# Antibody variants against a plasmid stabilization protein

The target is a plasmid stabilization protein from Campylobacterales.

Target sequence: MKIVYEEHFVKSLKNILSYIALDKKSAAKTFKSKLITHIGQIPNNPKMYKKSFYSNDETYRDMAFQGYTVTYKIEQTEIKILEIFKWQDK

Starting antibody Fv, numbered sequentially along each chain: VH: EVQLVQSGAEVKKPGASVKVSCKASGYTLTSYAIHWVRQAPGQGLEWIGGINPKNDDTKYRQKFQGRVTMTADTSTSTVYMELSSLRSEDTAVYYCARDRRLALFSDYYSAFDVWGQGTLVTVSS VL: DVQVTQSPSSLSASVGDRVTITCRSSQSLDEWTIYDQFSWYLHKPGKAPQLLIYEIDDRASGVPDRFSGSGSGTDFTLTISSLQPEDFATYYCMQVRRGLATFGQGTKVEIK

Predicted structure:
């Protein structure tokens, strides 16, 4: 099962990292590294995170990470990483 | 200890193919991408391409597209690079190198932290 | 395709000198995407290349603090603050963009 990043997630993550880097570049690098490692574990146990608050479809999942939410969808052959945002922005 | 050990030197005629092996030890092959880089005499380093051994995804420099094939054999912890239709300008030392990033998805490359010892391929008539 | 030009192509220096090597890319690095990266390597004849700097300015394990990297956009710099006898080698930068790695042509650092 492979990971596929949706364009919206990539753009949102870039904006978040750019913002963190204005304060401290090393913190942005650490955030990126830890986030991507956590996402990389999802194929090992796709249902390890809670069902998405934003969908009744149980294949949508929300991973909490350092005040952010990463929403992903479990499909037959892939994990789609859909979005990253702060929970307060919803 | 993390190591990449390559197959021995090869002498080939123009038009032939060469297949160089790169055996990984000290880590799980499928955890990291493997890249191939060459250096022709008097020239700099040239990236040929890379393979994600977990899912067999490959990315090749356009110059080599159609002539290069990279494969992985997880049962022997070995990756291979095959270069076909050899020409004299393909004479070079060929290195395999491990990406420092976990091979989590396609096109997720960073830098090459572990290198094989190099394999001299000589193409002459 | 990205083109990466190193400058100078060679230099002569003495032990203790400060050495600066630059790379200019034909395409700007987007530092905060997951797909763009920049690194520096040392290469001595008869040996495999060695990673010095990754992610623009992070030293690889075991690399002395006299090596530093900097830069953004199209312009990147490797600095050796006080050249040591073991630092006489050829140096290469490498840009990764959209899954394609491109080396600079190299800078040979020779003993004066």
């Amino acid at each position: 099962m492979k990971i596929v990043y949706e364009e919206h997630f990539v753009k949102s993550l870039k904006n978040i990292l750019s913002y963190i880097a204005l304060d401290k570049k090393s913190a942005a690098k650490t955030f990126k590294s830890k986030l991507i490692t956590h996402i990389g574990q999802i194929p090992n146990n796709p249902k390890m995170y809670k069902k998405s608050f934003y969908s009744n479809d149980e294949t949508y999942r929300d991973m909490a990470f350092q005040g952010y939410t990463v929403t992903y969808k479990i499909e037959q052959t892939e994990i789609k990483i859909l979005e990253i945002f702060k929970w307060q922005d919803k | 200890e993390v190591q990449l050990v390559q197959s021995g030197a090869e002498v080939k005629k123009p038009g032939a193919s060469v297949k160089v092996s790169c055996k990984a030890s000290g880590y799980t092959l499928t955890s990291y991408a493997i890249h191939w880089v060459r250096q022709a005499p008097g020239q700099g380093l040239e990236w040929i391409g890379g393979i994600n051994p977990k899912n067999d995804d490959t990315k090749y420099r356009q110059k080599f597209q159609g002539r290069v094939t990279m494969t992985a054999d997880t049962s022997t912890s070995t990756v291979y690079m095959e270069l076909s239709s050899l020409r004299s300008e393909d004479t070079a030392v060929y290195y395999c190198a491990r990406d420092r990033r976990l091979a989590l998805f396609s096109d997720y490359y960073s830098a090459f932290d572990v290198w094989g010892q190099g394999t001299l391929v000589t193409v002459s008539s | 395709d990205v083109q990466v030009t190193q400058s100078p192509s060679s230099l002569s220096a003495s032990v203790g000198d400060r050495v600066t090597i630059t790379c200019r890319s034909s395409q700007s690095l987007d530092e905060w995407t997951i797909y763009d990266q920049f690194s520096w390597y040392l290469h001595k004849p008869g040996k495999a290349p060695q990673l010095l700097i990754y992610e623009i300015d992070d030293r690889a394990s075991g690399v002395p603090d006299r090596f530093s990297g900097s830069g953004s956009g199209t312009d990147f710099t490797l600095t050796i603050s006080s050249l040591q006898p073991e630092d006489f080698a050829t140096y290469y930068c490498m840009q990764v963009r959209r899954g394609l790695a491109t080396f600079g042509q190299g800078t040979k650092v020779e003993i004066k």

All structures and binding effects here are model predictions, so experiments might show something different.

## Step 1

Problem: Light-chain Asp58 forms a salt bridge with target Lys29. Would you expect Asp58Trp to destabilise the complex?

Solution: Yes, the predicted loss is large, and the antibody cannot be placed reliably on the target. Trading a complementary charge for a bulky ring probably suits this lysine poorly. The starting design remains the incumbent.

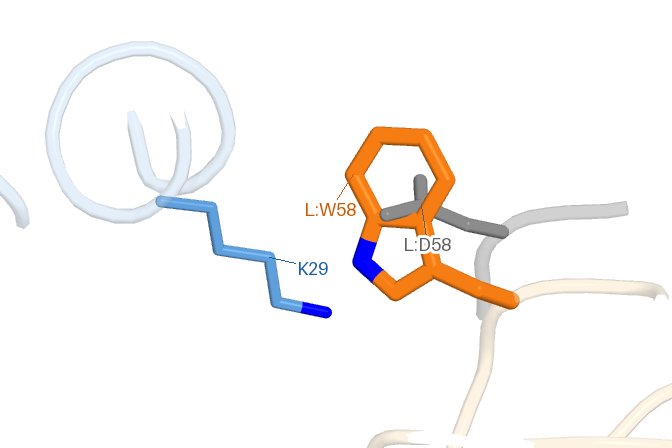
Light-chain Asp58Trp beside target Lys29, with the old side chain gray, the new one orange and target residues blue. Only one of the repeated predictions is pictured each time, with dashes for its possible hydrogen bonds; the description keeps to bonds found in a majority of the models.

## Step 2

Problem: Heavy-chain Asn55, in CDR-H2, makes no lasting target contact. Is the Asn55Phe variant predicted to bind worse?

Solution: No, it is predicted to bind better and becomes the incumbent. The ring rests against target Met1 and Lys2, and heavy-chain Asp57 gains a salt bridge to that lysine. Covering nonpolar surface at the target's N-terminus plausibly helps.

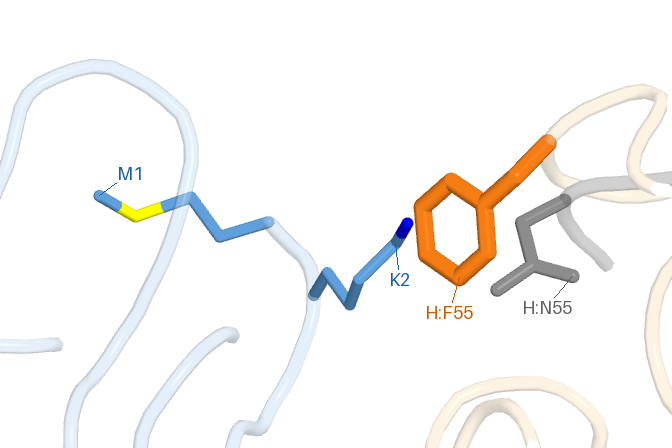
Heavy-chain Asn55Phe beside target Met1 and Lys2.

## Step 3

Problem: Heavy-chain Phe105 touches target Ile3, Tyr5 and Ile36, while light-chain Ile34 touches target Tyr5 and Val10. In your view, should Phe105Ser with Ile34Leu improve predicted binding?

Solution: Yes, modelled binding improves greatly, and both swaps are kept. The serine retains target Ile3 and Tyr5, while the leucine reaches target Tyr5, Leu13, Lys32 and Ile36. Heavy-chain Ser106 gains a hydrogen bond to target Lys2. Removing the ring may make room for leucine, but neither swap can be credited alone.

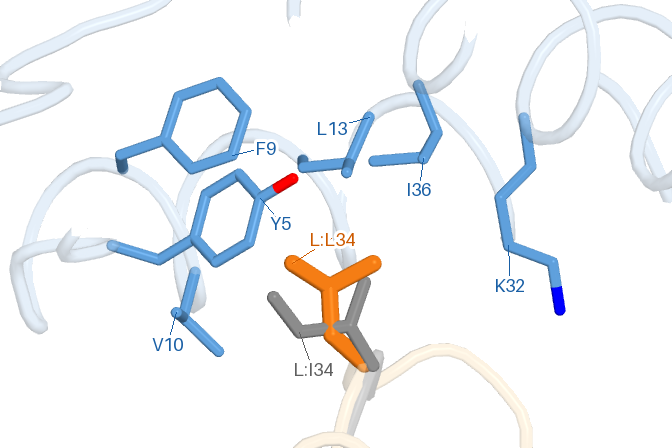
Light-chain Ile34Leu among target Tyr5, Phe9, Val10, Leu13, Lys32 and Ile36.

## Step 4

Problem: Light-chain Trp32 lies across the target's helical residues Lys14, Leu17, Ser18, Ala21, Lys25, Ala28 and Lys29. Light-chain Leu34 touches target Tyr5, Leu13, Lys32 and Ile36. Would you expect Trp32Tyr with Leu34Ile to destabilise the complex?

Solution: Yes, it is predicted to be less stable, so the incumbent stays. Tyrosine misses target Lys25, Ala28 and Lys29, and isoleucine keeps only target Tyr5. Either loss of packing could contribute.

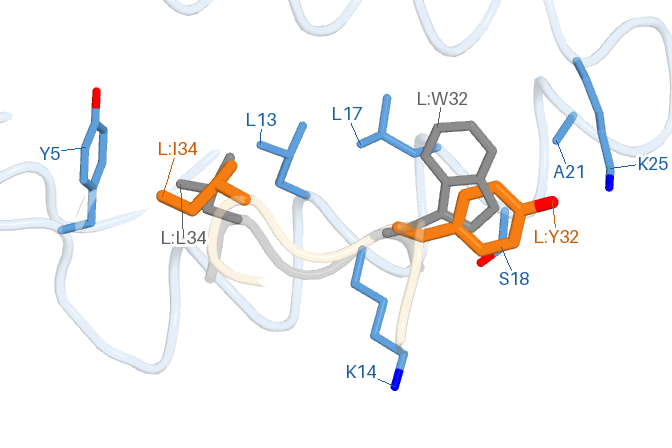
Light-chain Trp32Tyr and Leu34Ile with target Tyr5, Leu13, Lys14, Leu17, Ser18, Ala21 and Lys25.

## Step 5

Problem: Heavy-chain Ser106, in CDR-H3, hydrogen-bonds to target Lys2. Is the Ser106Phe variant expected to bind worse?

Solution: Yes, computed binding is weaker than the incumbent's. Phenylalanine finds no steady partner, and light-chain Leu34 loses target Ile36. The ring seems to give up a hydrogen bond for nothing in return.

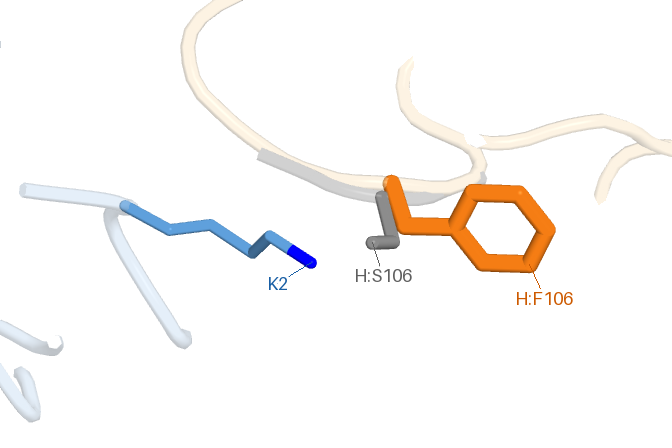
Heavy-chain Ser106Phe beside target Lys2.

## Step 6

Problem: Light-chain Asp30 lies against target Lys14 and forms a salt bridge with it. Would you predict that Asp30Glu makes the antibody stick better?

Solution: No, predicted binding worsens, and the swap is dropped. The salt bridge survives without the packing, and light-chain Leu34 loses target Lys32. The longer side chain may disturb how CDR-L1 sits.

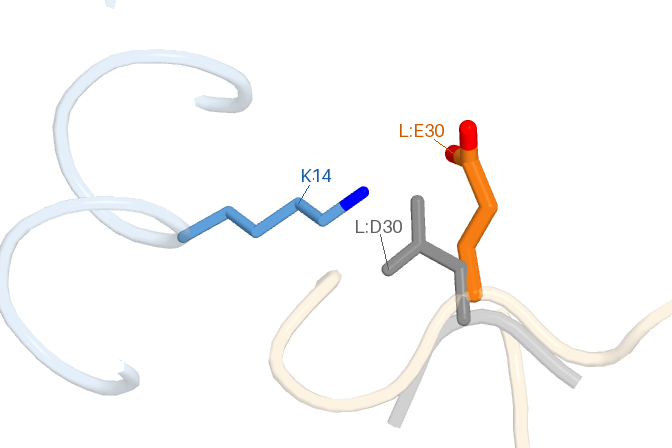
Light-chain Asp30Glu beside target Lys14.

## Step 7

Problem: Heavy-chain Leu104 touches target Ile3 and Gly40, and its backbone hydrogen-bonds to that of Ile3. Would you expect Leu104Asn to destabilise the complex?

Solution: No, modelled stability is about the same, and the incumbent stays. Asparagine loses target Gly40 but keeps both interactions with Ile3, whose backbone gains a hydrogen bond from heavy-chain Ser105. Backbone pairing, which needs no particular side chain, may explain the tolerance.

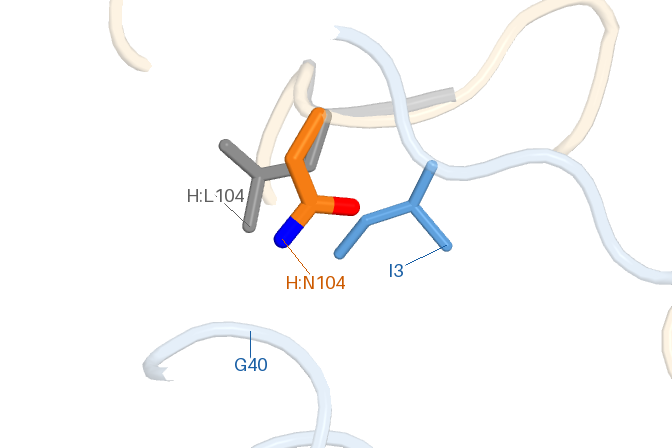
Heavy-chain Leu104Asn beside target Ile3 and Gly40.

## Step 8

Problem: Light-chain Trp32 spans the target's helical surface from Lys14 to Lys29. Is the Trp32Phe variant predicted to bind worse?

Solution: Yes, it is predicted to bind worse than the incumbent. Phenylalanine keeps target Lys14, Leu17, Ser18 and Ala21 but loses Lys25, Ala28 and Lys29. A single ring appears too small to cover the patch.

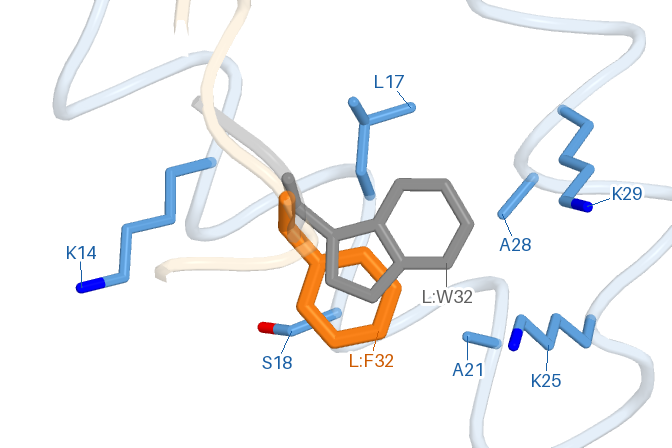
Light-chain Trp32Phe with target Lys14, Leu17, Ser18, Ala21, Lys25, Ala28 and Lys29.

## Step 9

Problem: Light-chain Trp32Gly removes the side chain covering that same patch. Do you expect the antibody to stick better?

Solution: No, computed binding is far worse, and tryptophan stays. Glycine only grazes target Val10 and Lys14. Light-chain Glu31 and Thr33 gain backbone hydrogen bonds to target Lys14, while heavy-chain Tyr108 moves from target Ile36 to Tyr5. This rearrangement suggests the loss of an anchor.

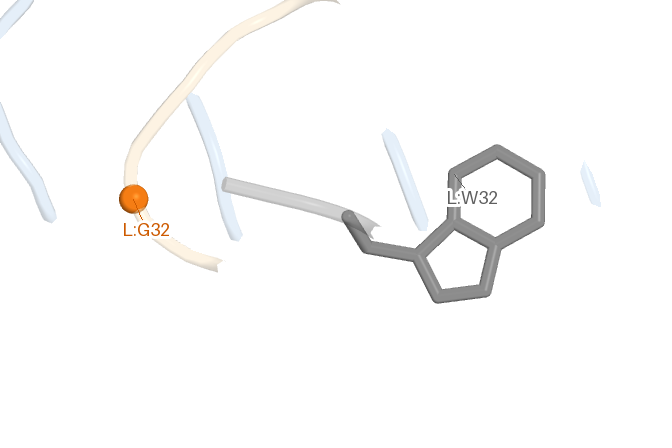
Light-chain Trp32Gly, with the incumbent overlaid on the variant's pose and no target residue near enough to draw.

## Step 10

Problem: Heavy-chain Ser106 hydrogen-bonds to target Lys2, and light-chain Asp58 pairs with target Lys29. Would you expect Ser106Met with Asp58Gln to destabilise the complex?

Solution: Yes, predicted stability falls sharply, and neither swap is kept. No dependable bound arrangement emerges. Losing the hydroxyl and the negative charge may leave both lysines without partners, though the effects cannot be separated.

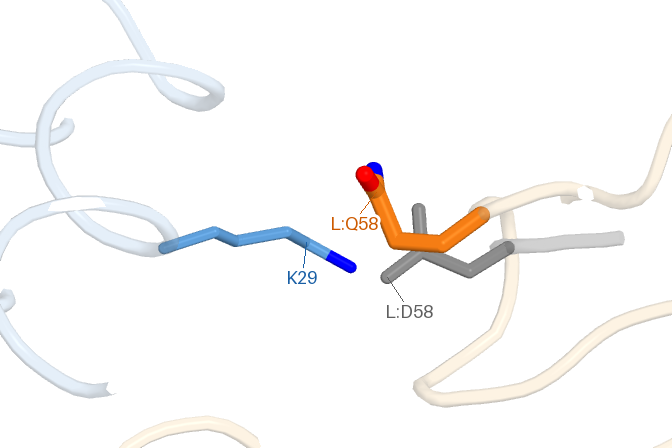
Light-chain Asp58Gln beside target Lys29.

## Step 11

Problem: Heavy-chain Ser105 touches target Ile3 and Tyr5, and light-chain Trp32 covers the helical patch. Is a variant with Ser105Arg and Trp32Met expected to bind worse?

Solution: Yes, modelled binding is far below the incumbent's, and the placement is too uncertain to assign contacts. Arginine may crowd the target's strand, and methionine lacks tryptophan's broad, flat face. Either or both could be responsible.

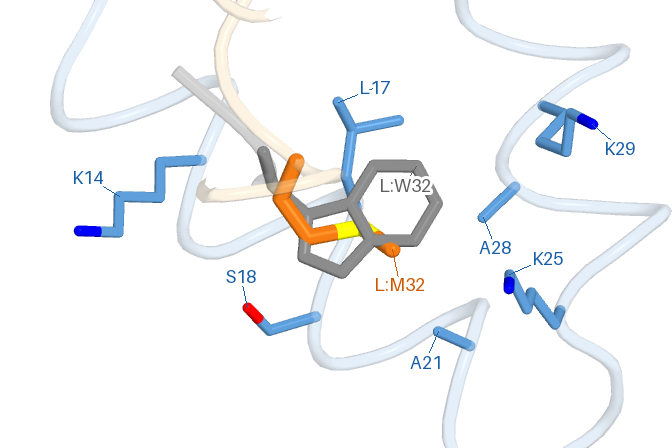
Light-chain Trp32Met with target Lys14, Leu17, Ser18, Ala21, Lys25, Ala28 and Lys29.

## Step 12

Problem: Light-chain Glu31 forms a salt bridge with target Lys25. In your view, does Glu31Arg improve predicted binding?

Solution: Yes, predicted binding improves, and this variant becomes the incumbent. Arginine sits near the like charges of target Lys25 and Lys29, so its own contacts do not explain the gain. Shifts elsewhere may compensate: heavy-chain Tyr108 leaves target Ile36 for Tyr5, which light-chain Tyr35 also reaches, and heavy-chain Ser105 trades packing against target Ile3 for a hydrogen bond to its backbone.

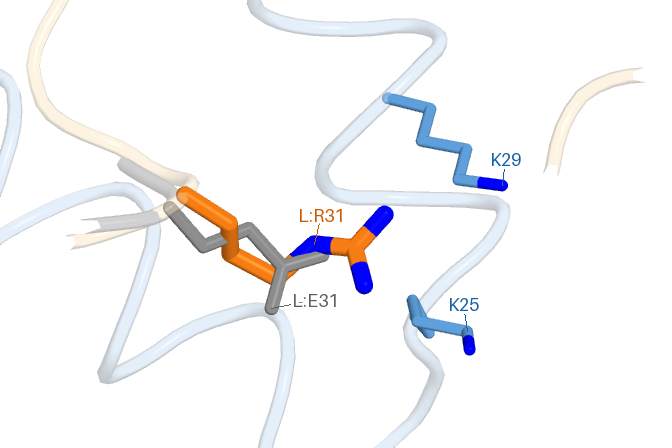
Light-chain Glu31Arg beside target Lys25 and Lys29.

## Step 13

Problem: Light-chain Tyr35 rests against target Tyr5 and Val10. Would you expect Tyr35Val to destabilise the complex?

Solution: Yes, computed stability drops greatly, and the incumbent stays. Valine makes no persistent contact, and heavy-chain Ser106 loses its hydrogen bond to target Lys2. Although hydrophobic, valine is probably too short to reach.

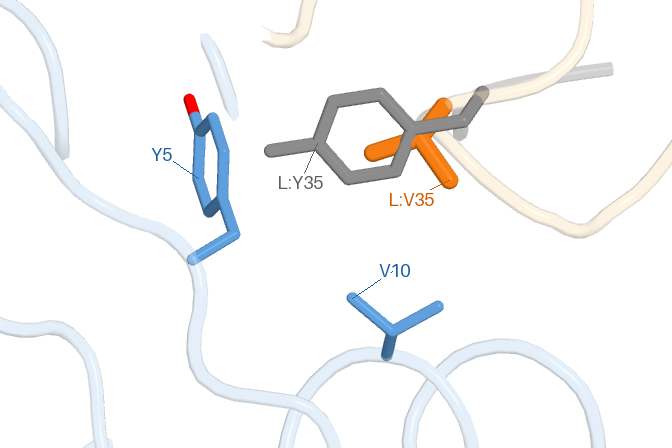
Light-chain Tyr35Val beside target Tyr5 and Val10.

## Step 14

Problem: Light-chain Trp32 still covers the helical patch from target Lys14 to Lys29. Is the variant with Trp32Tyr alone predicted to bind worse?

Solution: Yes, it is predicted to bind far worse than the incumbent. Like phenylalanine, tyrosine misses target Lys25, Ala28 and Lys29. This suggests that the reach of tryptophan's fused rings matters beyond aromatic character.

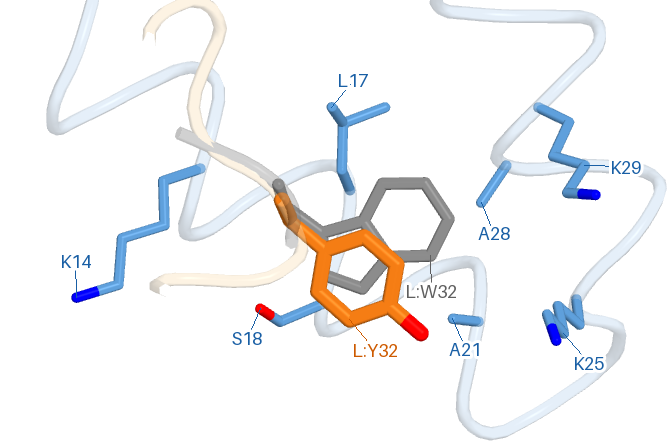
Light-chain Trp32Tyr with target Lys14, Leu17, Ser18, Ala21, Lys25, Ala28 and Lys29.

## Step 15

Problem: Heavy-chain Phe55 lies against target Met1 and Lys2. Would you predict that Phe55Glu makes the antibody stick better?

Solution: No, modelled binding is much weaker, and phenylalanine stays. Glutamate touches both residues and hydrogen-bonds to the backbone of target Met1. However, heavy-chain Asp57 and Ser106 lose their bonds to target Lys2, and heavy-chain Ser105 loses its bond to target Ile3. The ring may help hold this polar network in place.

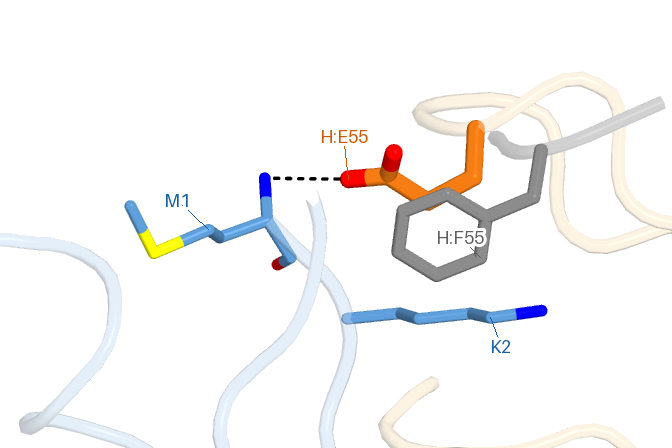
Heavy-chain Phe55Glu beside target Met1 and Lys2.

## Step 16

Problem: Light-chain Asp30 now touches target Lys14 without a salt bridge. Would you expect Asp30Glu to destabilise this complex?

Solution: Yes, predicted stability falls, and the swap is dropped. Glutamate still touches the lysine, but light-chain Leu34 loses target Lys32, and light-chain Arg98 loses its salt bridge to target Glu7. Despite some new packing nearby, the extra length again seems to unsettle the fit.

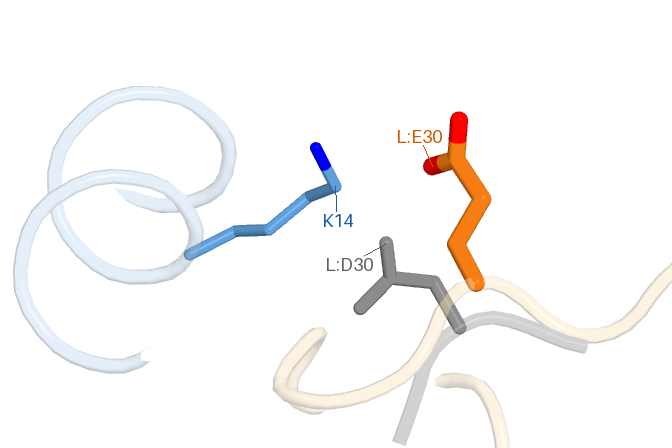
Light-chain Asp30Glu beside target Lys14.

## The resulting design

The best design carries heavy-chain Asn55Phe and Phe105Ser with light-chain Glu31Arg and Ile34Leu. It is predicted to bind far better than the start, with a confidently modelled interface.

Final sequence: VH: EVQLVQSGAEVKKPGASVKVSCKASGYTLTSYAIHWVRQAPGQGLEWIGGINPKFDDTKYRQKFQGRVTMTADTSTSTVYMELSSLRSEDTAVYYCARDRRLALSSDYYSAFDVWGQGTLVTVSS VL: DVQVTQSPSSLSASVGDRVTITCRSSQSLDRWTLYDQFSWYLHKPGKAPQLLIYEIDDRASGVPDRFSGSGSGTDFTLTISSLQPEDFATYYCMQVRRGLATFGQGTKVEIK

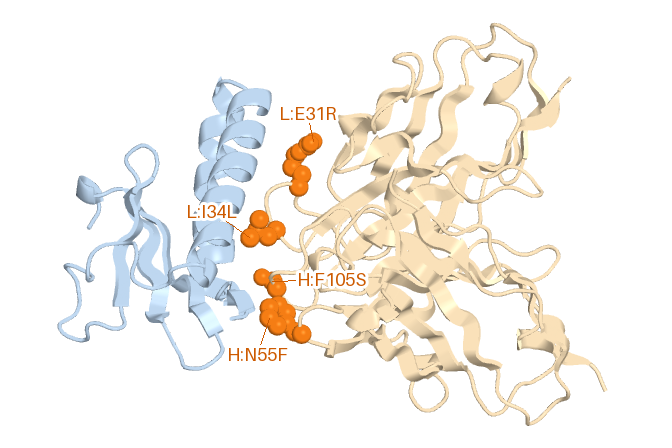
The final complex, with the target pale blue, the antibody pale orange and side chains that differ from the start as orange spheres.

## What this target wants

On the light chain, the predictions favor tryptophan at 32 to span the target's helical patch and tyrosine at 35 to reach target Tyr5 and Val10. They also favor short acidic side chains at light-chain 30 and 58, facing target Lys14 and Lys29. Charge matching alone is an incomplete guide, since arginine outperforms glutamate at light-chain 31.

On the heavy chain, they favor phenylalanine at 55 and serine at 106 around target Met1 and Lys2. Serine at heavy-chain 105 is favored jointly with leucine at light-chain 34. Heavy-chain 104 pairs with target Ile3 through its backbone and accepts leucine or asparagine.

The predictions argue against shrinking light-chain 32 or 35, lengthening light-chain 30, replacing the acid at light-chain 58, putting glutamate at heavy-chain 55, or adding bulk at heavy-chain 106.